The chemical problem at this site on BtrW, a bacterial serine/threonine-protein kinase, is that greasy and charged side chains sit close together. Leucines and a phenylalanine share a mostly helical surface with glutamates, lysines and arginines, so a binder has to cover the former without burying the latter unpaired. All structures and binding effects here are model predictions, and experiments might show otherwise.

Target sequence: MKEIRLPAKTENLKKVIDFVSSELEIHSCPLRAKFQIELAVEEIFVNIANYAYRPEVGEATVRCSVEGEPLQVTVQFFDRGKEYNPLSREAPDTSLPLEDREIGGLGILLVKKNMDTIDYEYREGKNILTIKKKV

Starting minibinder, 76 residues: QYPGIPLILYLFLEMPVSDENLEKMYNAIKKRTGDEKIAELYKEAFKEVFKEARKKGEKKITIDDLAKAVEKVRNR

Predicted structure:
């Protein structure tokens, strides 16, 4: 698995997306899967940046692999911030106009819908979030 | 480079193809980014996607259509 480590700041989102996208392109992943995975990566990383270490800044580690038959993408997110399971959040009301729907909670619902699996674990002082998608 | 844009675009999979909803997409991206240039690029890319969907009698775009349009904007 390849990985990057960087400060959990929204300004670093592009670096995280580029890291994951590069791995997907090397393995010729379909554009549909690439978009779905990048959406998930954005939602997960932004949540870490906004909540894991607040008010401080800490490090996030992102790991990516593309392997197996059928080909499967695995992305993992590690942080040493506050223990927080984003999967415990209830789904928000979708009656809001689209232009106002950048409210938290909706993103994790979409990650669940677009990924084959999403697993959370807190272990040895680390939050560990793993997403997987067959491509 | 465009935080929040993928979520906005994904939500438009729920919406009927129409000029009104294309304008809502433009406005949402402009509001999120503060960048009229990127909002216009997405509007132009999706204008063609919406037009093709309407030709086929489709009420909504597919995620494949969305993904292709996104890559087209990213490669400009």
């Amino acid at each position: 698995m390849k990985e990057i480590r960087l400060p959990a700041k929204t300004e670093n989102l592009k670096k995280v997306i580029d890291f994951v996208s590069s791995e997907l392109e090397i393995h010729s992943c379909p554009l549909r899967a690439k978009f779905q995975i990048e959406l998930a990566v954005e939602e997960i990383f932004v949540n870490i940046a906004n909540y894991a270490y607040r008010p401080e800044v800490g490090e996030a580690t992102v790991r990516c692999s593309v392997e197996g038959e059928p080909l499967q993408v695995t992305v993992q997110f590690f942080d040493r911030g506050k223990e927080y399971n984003p999967l415990s959040r209830e789904a928000p009301d979708t009656s809001l106009p689209l232009e106002d729907r950048e409210i938290g909670g909706l993103g994790i619902l979409l990650v669940k819908k677009n990924m084959d699996t999403i697993d959370y674990e807190y272990r040895e002082g680390k939050n560990i979030l793993t997403i997987k998608k067959k491509v | 480079q465009y935080p929040g844009i993928p979520l906005i675009l994904y939500l438009f999979l729920e919406m009927p193809v129409s000029d009104e909803n294309l304008e809502k997409m433009y406005n949402a991206i402009k509001k999120r980014t503060g960048d009229e240039k990127i909002a216009e690029l997405y509007k132009e890319a999706f204008k063609e996607v919406f037009k093709e969907a309407r030709k086929k009698g489709e009420k909504k775009i597919t995620i494949d259509d969305l993904a292709k349009a996104v890559e087209k904007v990213r490669n400009r």

The binder uses mainly its N-terminal loop, helix 1 and helix 4. Each mutant is built on the running best and compared with it. Swapped residues always belong to the binder, and the partners they contact belong to the target.

The first mutant is p.Ala67Gly, in helix 4, where the alanine rests against target Leu31. Predicted affinity falls sharply versus the running best. Gly67 makes no lasting contact, and binder Asp64 stops nestling against target Arg32. The methyl may help seat helix 4 in this version of the interface.

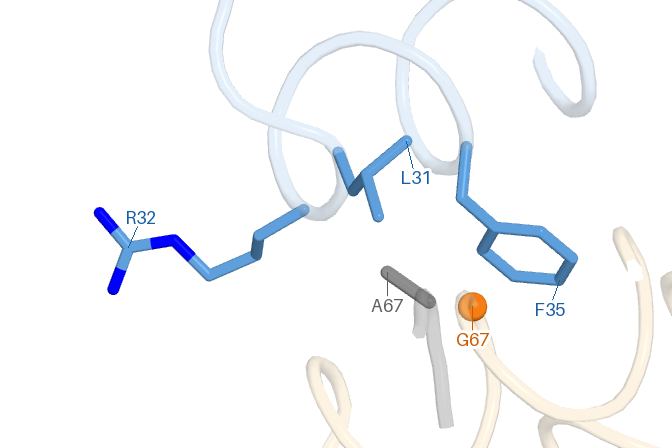
p.Ala67Gly near target Leu31, Arg32 and Phe35, with the old side chain gray, the new one orange and target residues blue. Dashes in these pictures mark polar contacts in a single prediction; a bond that most other predictions lack is treated as absent in the text.

Next is p.Pro6His+p.Leu7Arg+p.Lys31Arg+p.Glu71Val. In helix 1, Pro6 lies against Phe35 and Glu42, and Leu7 against Leu110. Lys31 in helix 2 grazes Glu99, while Glu71 in helix 4 touches Leu31 and pairs with Lys34, close to the like-charged Glu25. For this binder, the set is predicted to hinder binding severely. No reliable pose emerges. Putting a charge against Leu110 is one plausible cost.

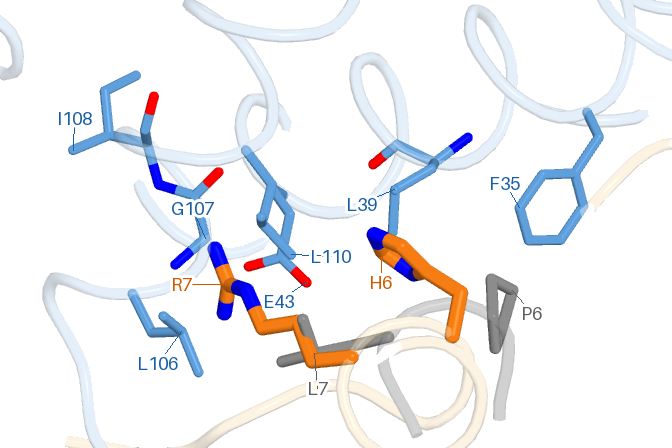
p.Leu7Arg and p.Pro6His laid onto the earlier design's pose, near target Phe35, Leu39, Glu43 and Leu110.

In p.Tyr2Pro+p.Pro6Leu+p.Leu7Arg+p.Ile63Pro, the same helix 1 pair changes along with Tyr2, which brushes Glu42, and Ile63, which lies against target Arg32, Phe35 and Gln36. Introduced into this binder, these swaps are a major predicted setback. The binding geometry becomes uncertain. Arg7 is again a suspect, as is a proline that could distort helix 4.

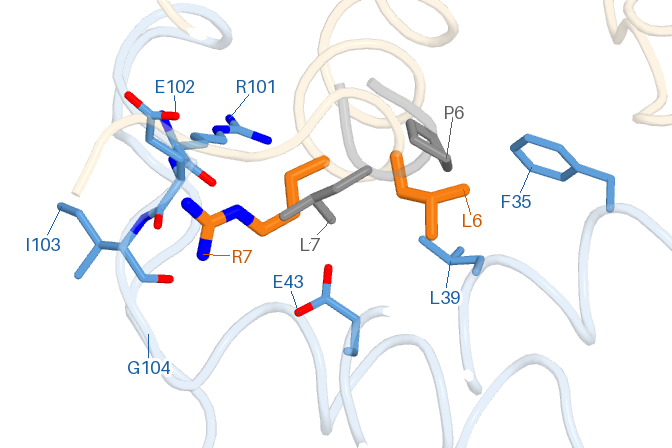
p.Leu7Arg and p.Pro6Leu laid onto the earlier design's pose, near target Phe35, Leu39, Glu43 and Ile103.

With p.Gln1Lys+p.Leu7Val+p.Asp64Ser+p.Ala67Lys, the old contacts are Gln1 on Lys14, Leu7 on Leu110, the Asp64 salt bridge to target Arg32, and Ala67 on Leu31. Binding is expected to decrease steeply relative to the running best, and the complex cannot be placed with confidence. Adding positive charge and removing an acid likely suits the target's nearby basic residues poorly, though the shorter Val7 could also matter.

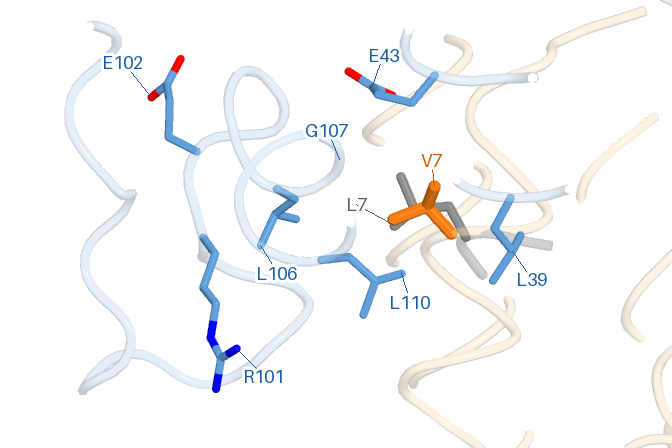
p.Leu7Val near target Leu39, Leu106, Gly107 and Leu110.

Then comes p.Pro3Glu+p.Glu14Ala+p.Asp64Gln+p.Leu66Gln. Pro3 touches Leu13, Glu14 and Asp64 form salt bridges with target Arg101 and Arg32 respectively, and Leu66 in helix 4 leans on Phe35. Swapped into the running best, these changes greatly impair modelled binding. No dependable pose remains, perhaps because charge pairing and nonpolar contact are given up together.

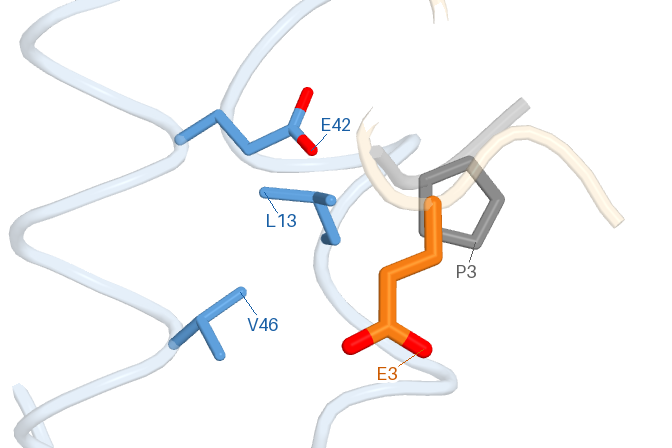
p.Pro3Glu laid onto the earlier design's pose, near target Leu13, Glu42 and Val46.

The swap p.Lys24Arg changes a helix 2 residue that has no persistent target contact. Relative to the running best, it is predicted to bind about the same. The arginine finds no partner either, consistent with a charge-preserving change outside the interface. It is not kept.

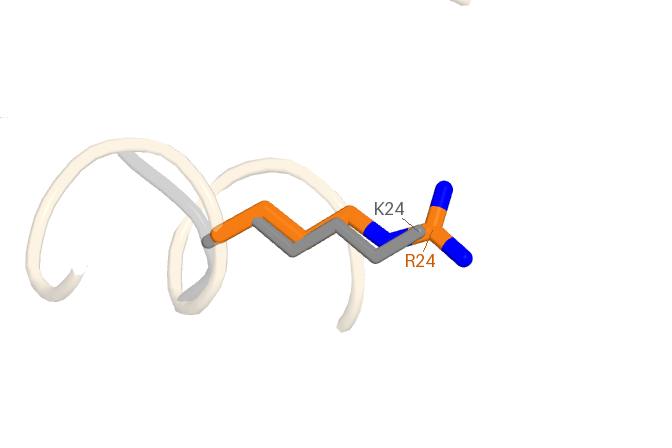
p.Lys24Arg, with no target residue close enough to draw.

Now p.Leu66Gln appears alone, replacing the leucine on Phe35. Computed affinity is greatly diminished versus the running best, with no trustworthy pose. A polar amide is probably a poor substitute for hydrocarbon against an aromatic ring. This swap could by itself account for the earlier mutant that contained it.

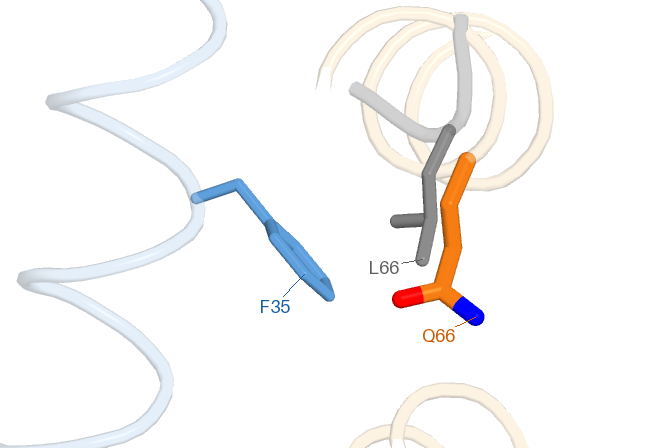
p.Leu66Gln beside target Phe35.

In p.Pro6Asp+p.Phe12Tyr+p.Ala67Leu+p.Val70Met, Pro6 contacts Phe35 and Glu42, Phe12 in helix 1 contacts Leu98, and Ala67 and Val70 in helix 4 meet Leu31 and Phe35 respectively. For this binder, the combination is expected to hinder binding badly. The pose is unresolved. Repulsion between Asp6 and target Glu42, or crowding along helix 4, could be responsible.

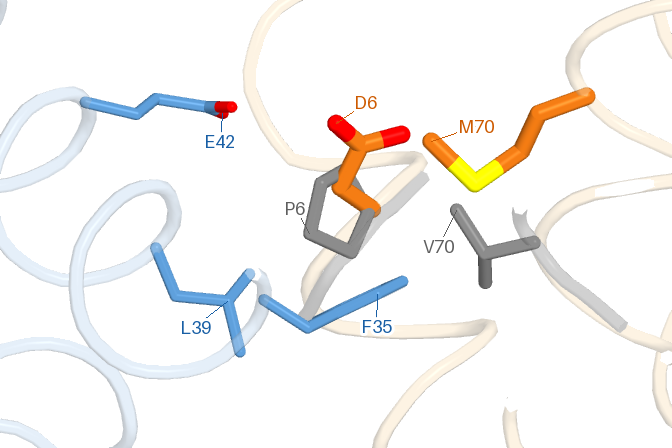
p.Pro6Asp and p.Val70Met near target Phe35, Leu39 and Glu42.

The next mutant is p.Gly4His+p.Pro6Leu+p.Leu22Ala+p.Lys24Arg. Gly4, in the N-terminal loop, makes a backbone hydrogen bond to Glu42, and Pro6 sits on Phe35 and Glu42. Leu22 and Lys24 in helix 2 have no stable target contact. Introduced into this binder, the set is a predicted improvement and becomes the running best, with all four swaps carried forward.

His4 keeps the backbone bond, adds a hydrogen bond to Glu43 and lies against Val46 and Ile103. Leu6 retains the proline's partners and also reaches Glu38 and Leu39. Binder Ile5, Leu6 and Leu7 all gain backbone hydrogen bonds to Glu42. Arg24 now forms a salt bridge with Glu99, while Ala22 remains out of contact. In helix 4, Ala67 picks up Phe35, though Asp64 loses its close fit against target Arg32.

The first turn of a helix has unpaired backbone NH groups, which suit a carboxylate, and proline has no NH to offer. Replacing it may therefore let target Glu42 cap helix 1. Still, the swaps arrive together, so none can take the credit alone.

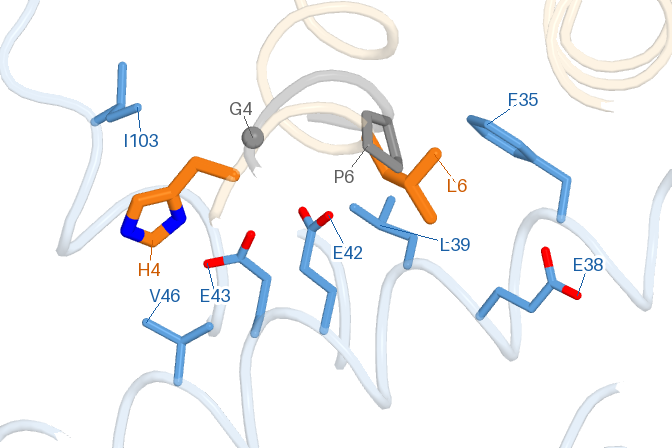
p.Pro6Leu and p.Gly4His near target Phe35, Leu39, Glu42, Glu43, Val46 and Ile103.

On this new background comes p.Leu6Phe+p.Tyr10Phe+p.Arg24Met+p.Asp64Glu. Leu6 has the contacts just described, Tyr10 in helix 1 covers Leu39 and Leu110, Arg24 pairs with Glu99, and Asp64 only skims target Arg32. With this variant, binding is expected to drop far below the running best. No convincing pose is found. A rigid ring may not fit where Leu6 does, and the Glu99 salt bridge is no longer possible.

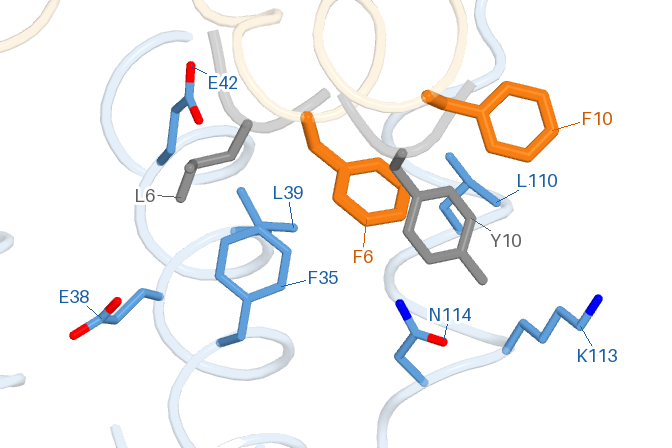
p.Leu6Phe and p.Tyr10Phe near target Phe35, Leu39, Glu42, Leu110 and Asn114.

The swap p.Ile5Leu sits at the start of helix 1, where isoleucine contacts Glu42 through a backbone hydrogen bond. Swapped into the running best, it strongly impairs predicted binding and leaves the pose uncertain. The contacts do not explain this, since leucine offers the same backbone.

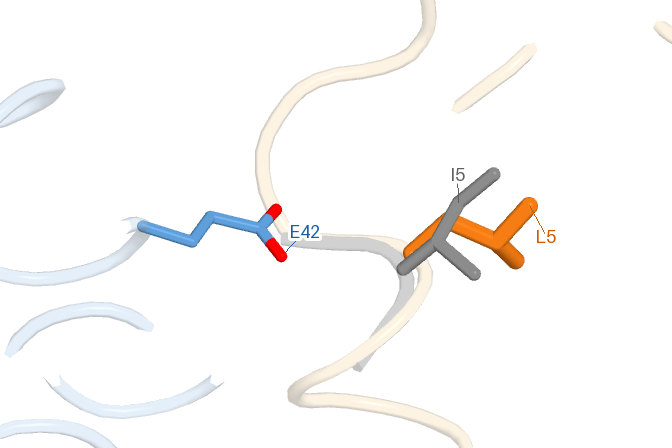
p.Ile5Leu beside target Glu42.

Here p.Ala67Gly returns, with the alanine now touching both Leu31 and Phe35. Relative to the running best, it is predicted to bind about equally, and it is not kept. Gly67 only grazes those residues. The same swap was costly earlier, so perhaps the added contacts around helix 1 make the methyl dispensable.

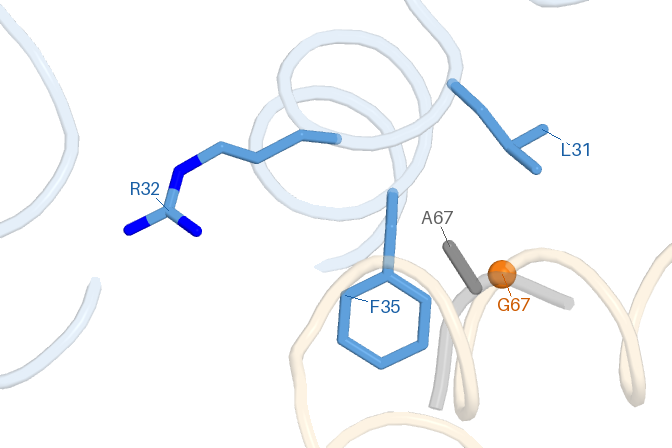
p.Ala67Gly near target Leu31, Arg32 and Phe35.

In p.Phe12His+p.Leu66Ile+p.Glu71Leu+p.Arg74Tyr, Phe12 rests on Leu98 and Leu66 on Phe35. Glu71 touches Leu31, and Glu71 and Arg74 in helix 4 form salt bridges with Lys34 and Glu38 respectively, although both also have like charges nearby. Predicted affinity ends up far below the running best, without a credible pose. Losing the salt bridges may outweigh any relief from repulsion, but the nonpolar contacts are altered too.

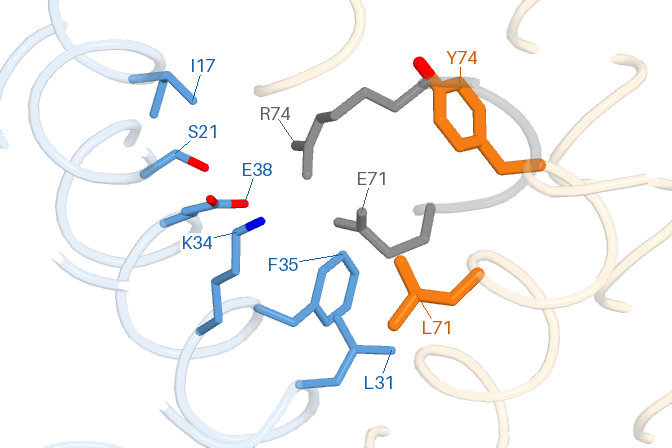
p.Glu71Leu and p.Arg74Tyr near target Leu31, Lys34, Phe35 and Glu38.

Next, p.His4Arg replaces the histidine that hydrogen-bonds to Glu42 and Glu43 and touches Val46 and Ile103. For this binder, it is predicted to hinder binding heavily. The complex has no well-defined pose. Arginine looks attractive beside glutamates, but its long side chain probably cannot reproduce the compact ring's fit.

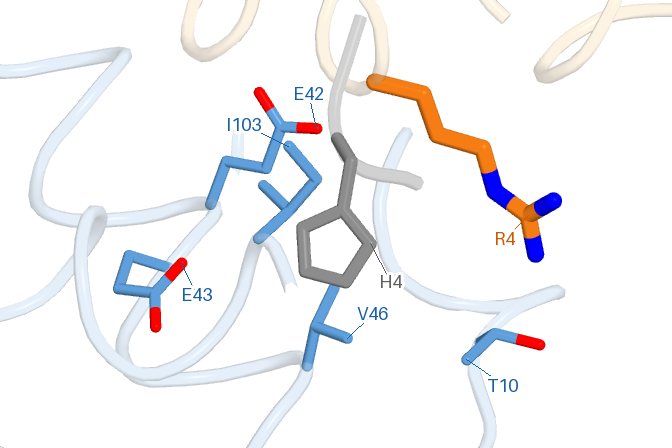
p.His4Arg near target Glu42, Glu43, Val46 and Ile103.

The mutant p.His4Tyr+p.Leu7Val+p.Arg24Lys+p.Lys31Glu changes that histidine again. It also changes Leu7, which bonds to Glu42 through the backbone and lies against Glu43, Ile103 and Gly107, plus Arg24 and Lys31, which pair with Glu99 and Asp100 respectively. Introduced into this binder, the set is a large computed setback, with no secure placement. Possible causes include the bigger ring at position 4, the shorter Val7 and an acid facing target Asp100.

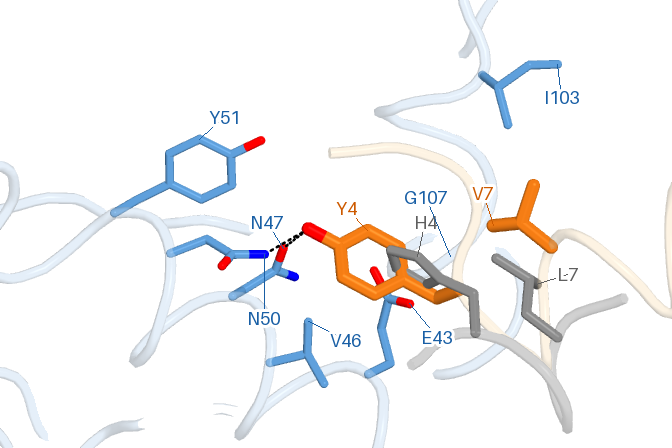
p.Leu7Val and p.His4Tyr near target Glu43, Val46, Ile103 and Gly107.

With p.Ile5Lys+p.Leu6Lys+p.Arg24Lys+p.Val70Ala, the swaps reach Ile5 and Leu6 at Glu42, Arg24 at Glu99, and Val70 on Phe35. Binding is expected to decrease markedly from the running best, and the pose becomes unreliable. Despite the nearby acids, lysine likely makes a poor replacement for Leu6 against Phe35 and Leu39, while Ala70 would cover less of the aromatic ring.

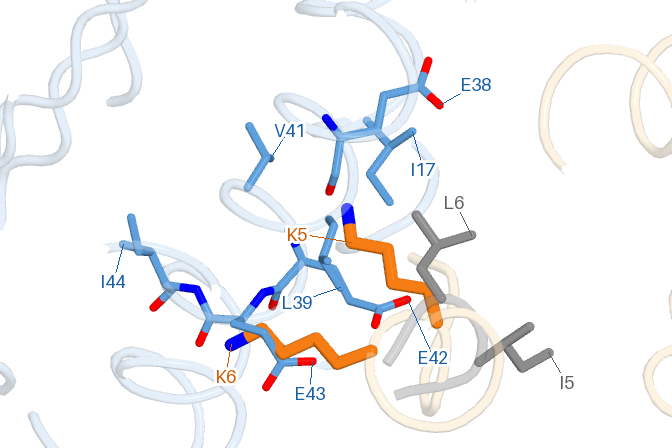
p.Leu6Lys and p.Ile5Lys laid onto the earlier design's pose, near target Glu38, Leu39, Glu42 and Glu43.

In p.Leu7Arg+p.Leu11Gln+p.Leu66Phe+p.Ala67Gly, Leu7 lies by Glu43, Ile103 and Gly107, and Leu11 in helix 1 touches Leu98. Leu66 and Ala67 both meet Phe35, with the alanine also on Leu31. Swapped into the running best, these changes severely impair modelled binding. No clear pose results. Gly67 alone is tolerated on this background, so suspicion falls on the polar swaps in helix 1 or the bulkier Phe66.

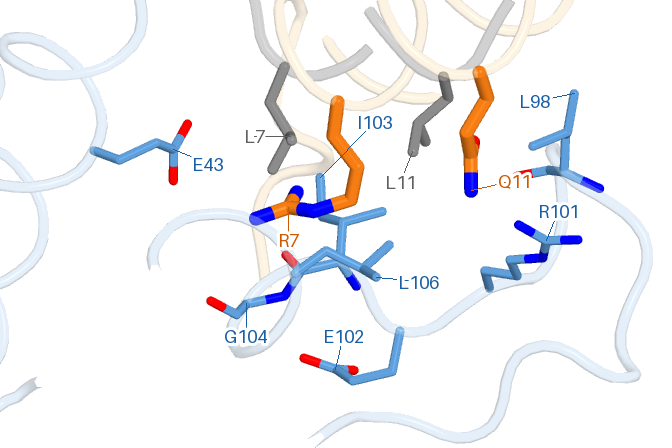
p.Leu7Arg and p.Leu11Gln laid onto the earlier design's pose, near target Glu43, Leu98, Ile103 and Leu106.

The swap p.His4Trp puts a different aromatic residue where histidine meets Glu42, Glu43, Val46 and Ile103. Relative to the running best, it is predicted to bind much worse, with no settled pose. Arginine, tyrosine and tryptophan are all larger than histidine, so limited room or a specific hydrogen-bond geometry would fit all three results.

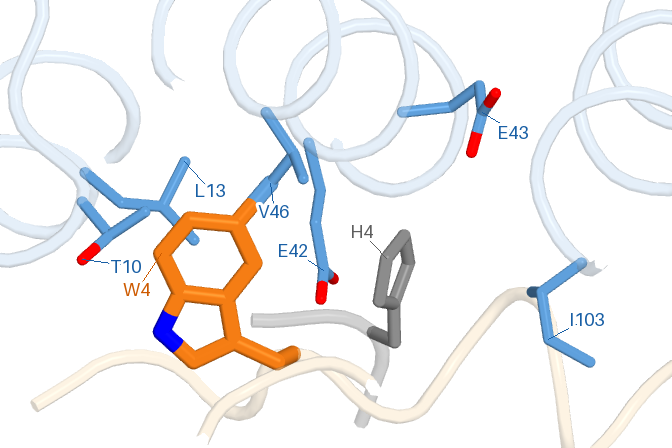
p.His4Trp near target Glu42, Glu43, Val46 and Ile103.

In p.Arg32Asn, the binder's own Arg32, in helix 2, makes only glancing contact with target Ile103. Predicted affinity improves over the running best, and the swap is kept. Asn32 touches Ile103 just as lightly, so the contacts do not explain the gain.

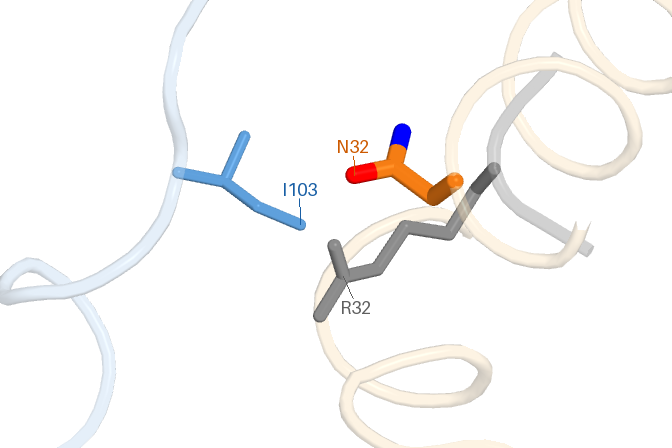
p.Arg32Asn beside target Ile103.

The best design overall is therefore p.Gly4His+p.Pro6Leu+p.Leu22Ala+p.Lys24Arg+p.Arg32Asn. It has a confidently modelled interface and is predicted to bind better than the start.

Final sequence: QYPHILLILYLFLEMPVSDENAERMYNAIKKNTGDEKIAELYKEAFKEVFKEARKKGEKKITIDDLAKAVEKVRNR

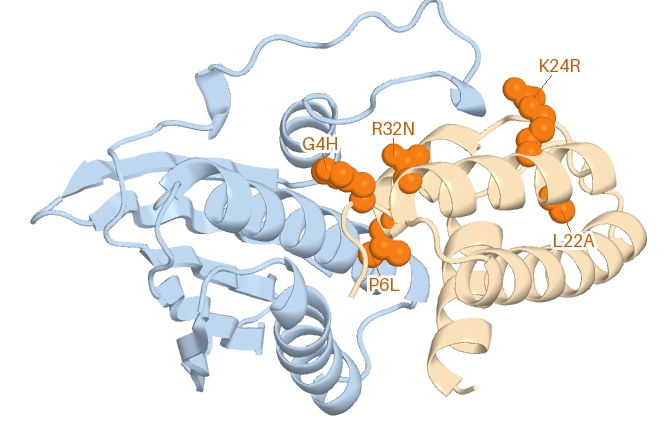
The whole final complex, with the target pale blue, the binder pale orange and the side chains that differ from the start as orange spheres.

For this target, the predictions favor a helix whose first turn, binder positions 5 to 7, offers backbone hydrogen bonds to Glu42. Just before it, they prefer histidine at position 4, bonding to Glu43 and touching Val46 and Ile103, over arginine or tryptophan. Position 5 prefers isoleucine to leucine, for reasons that remain unclear. Binder Leu6, Leu7, Tyr10, Leu11 and Phe12 supply nonpolar cover for target Leu39, Leu98, Ile103, Leu106 and Leu110, and Tyr10 also hydrogen-bonds to Asn114.

Along helix 4, the favored arrangement surrounds target Phe35 with Leu66, a small residue at 67 and Val70, with Ile63 against target Arg32 and Gln36. Binder Asp64, Glu71 and Arg74 pair with target Arg32, Lys34 and Glu38 at the edges. The Arg24 salt bridge is not among the best design's steady contacts, so it looks less central.

The predictions argue against a polar residue at 66 and bulkier residues at 4. More tentatively, because those swaps only appear in combinations, they also argue against charges at 6 or 7, shortening Leu7, and removing the salt bridges on helix 4.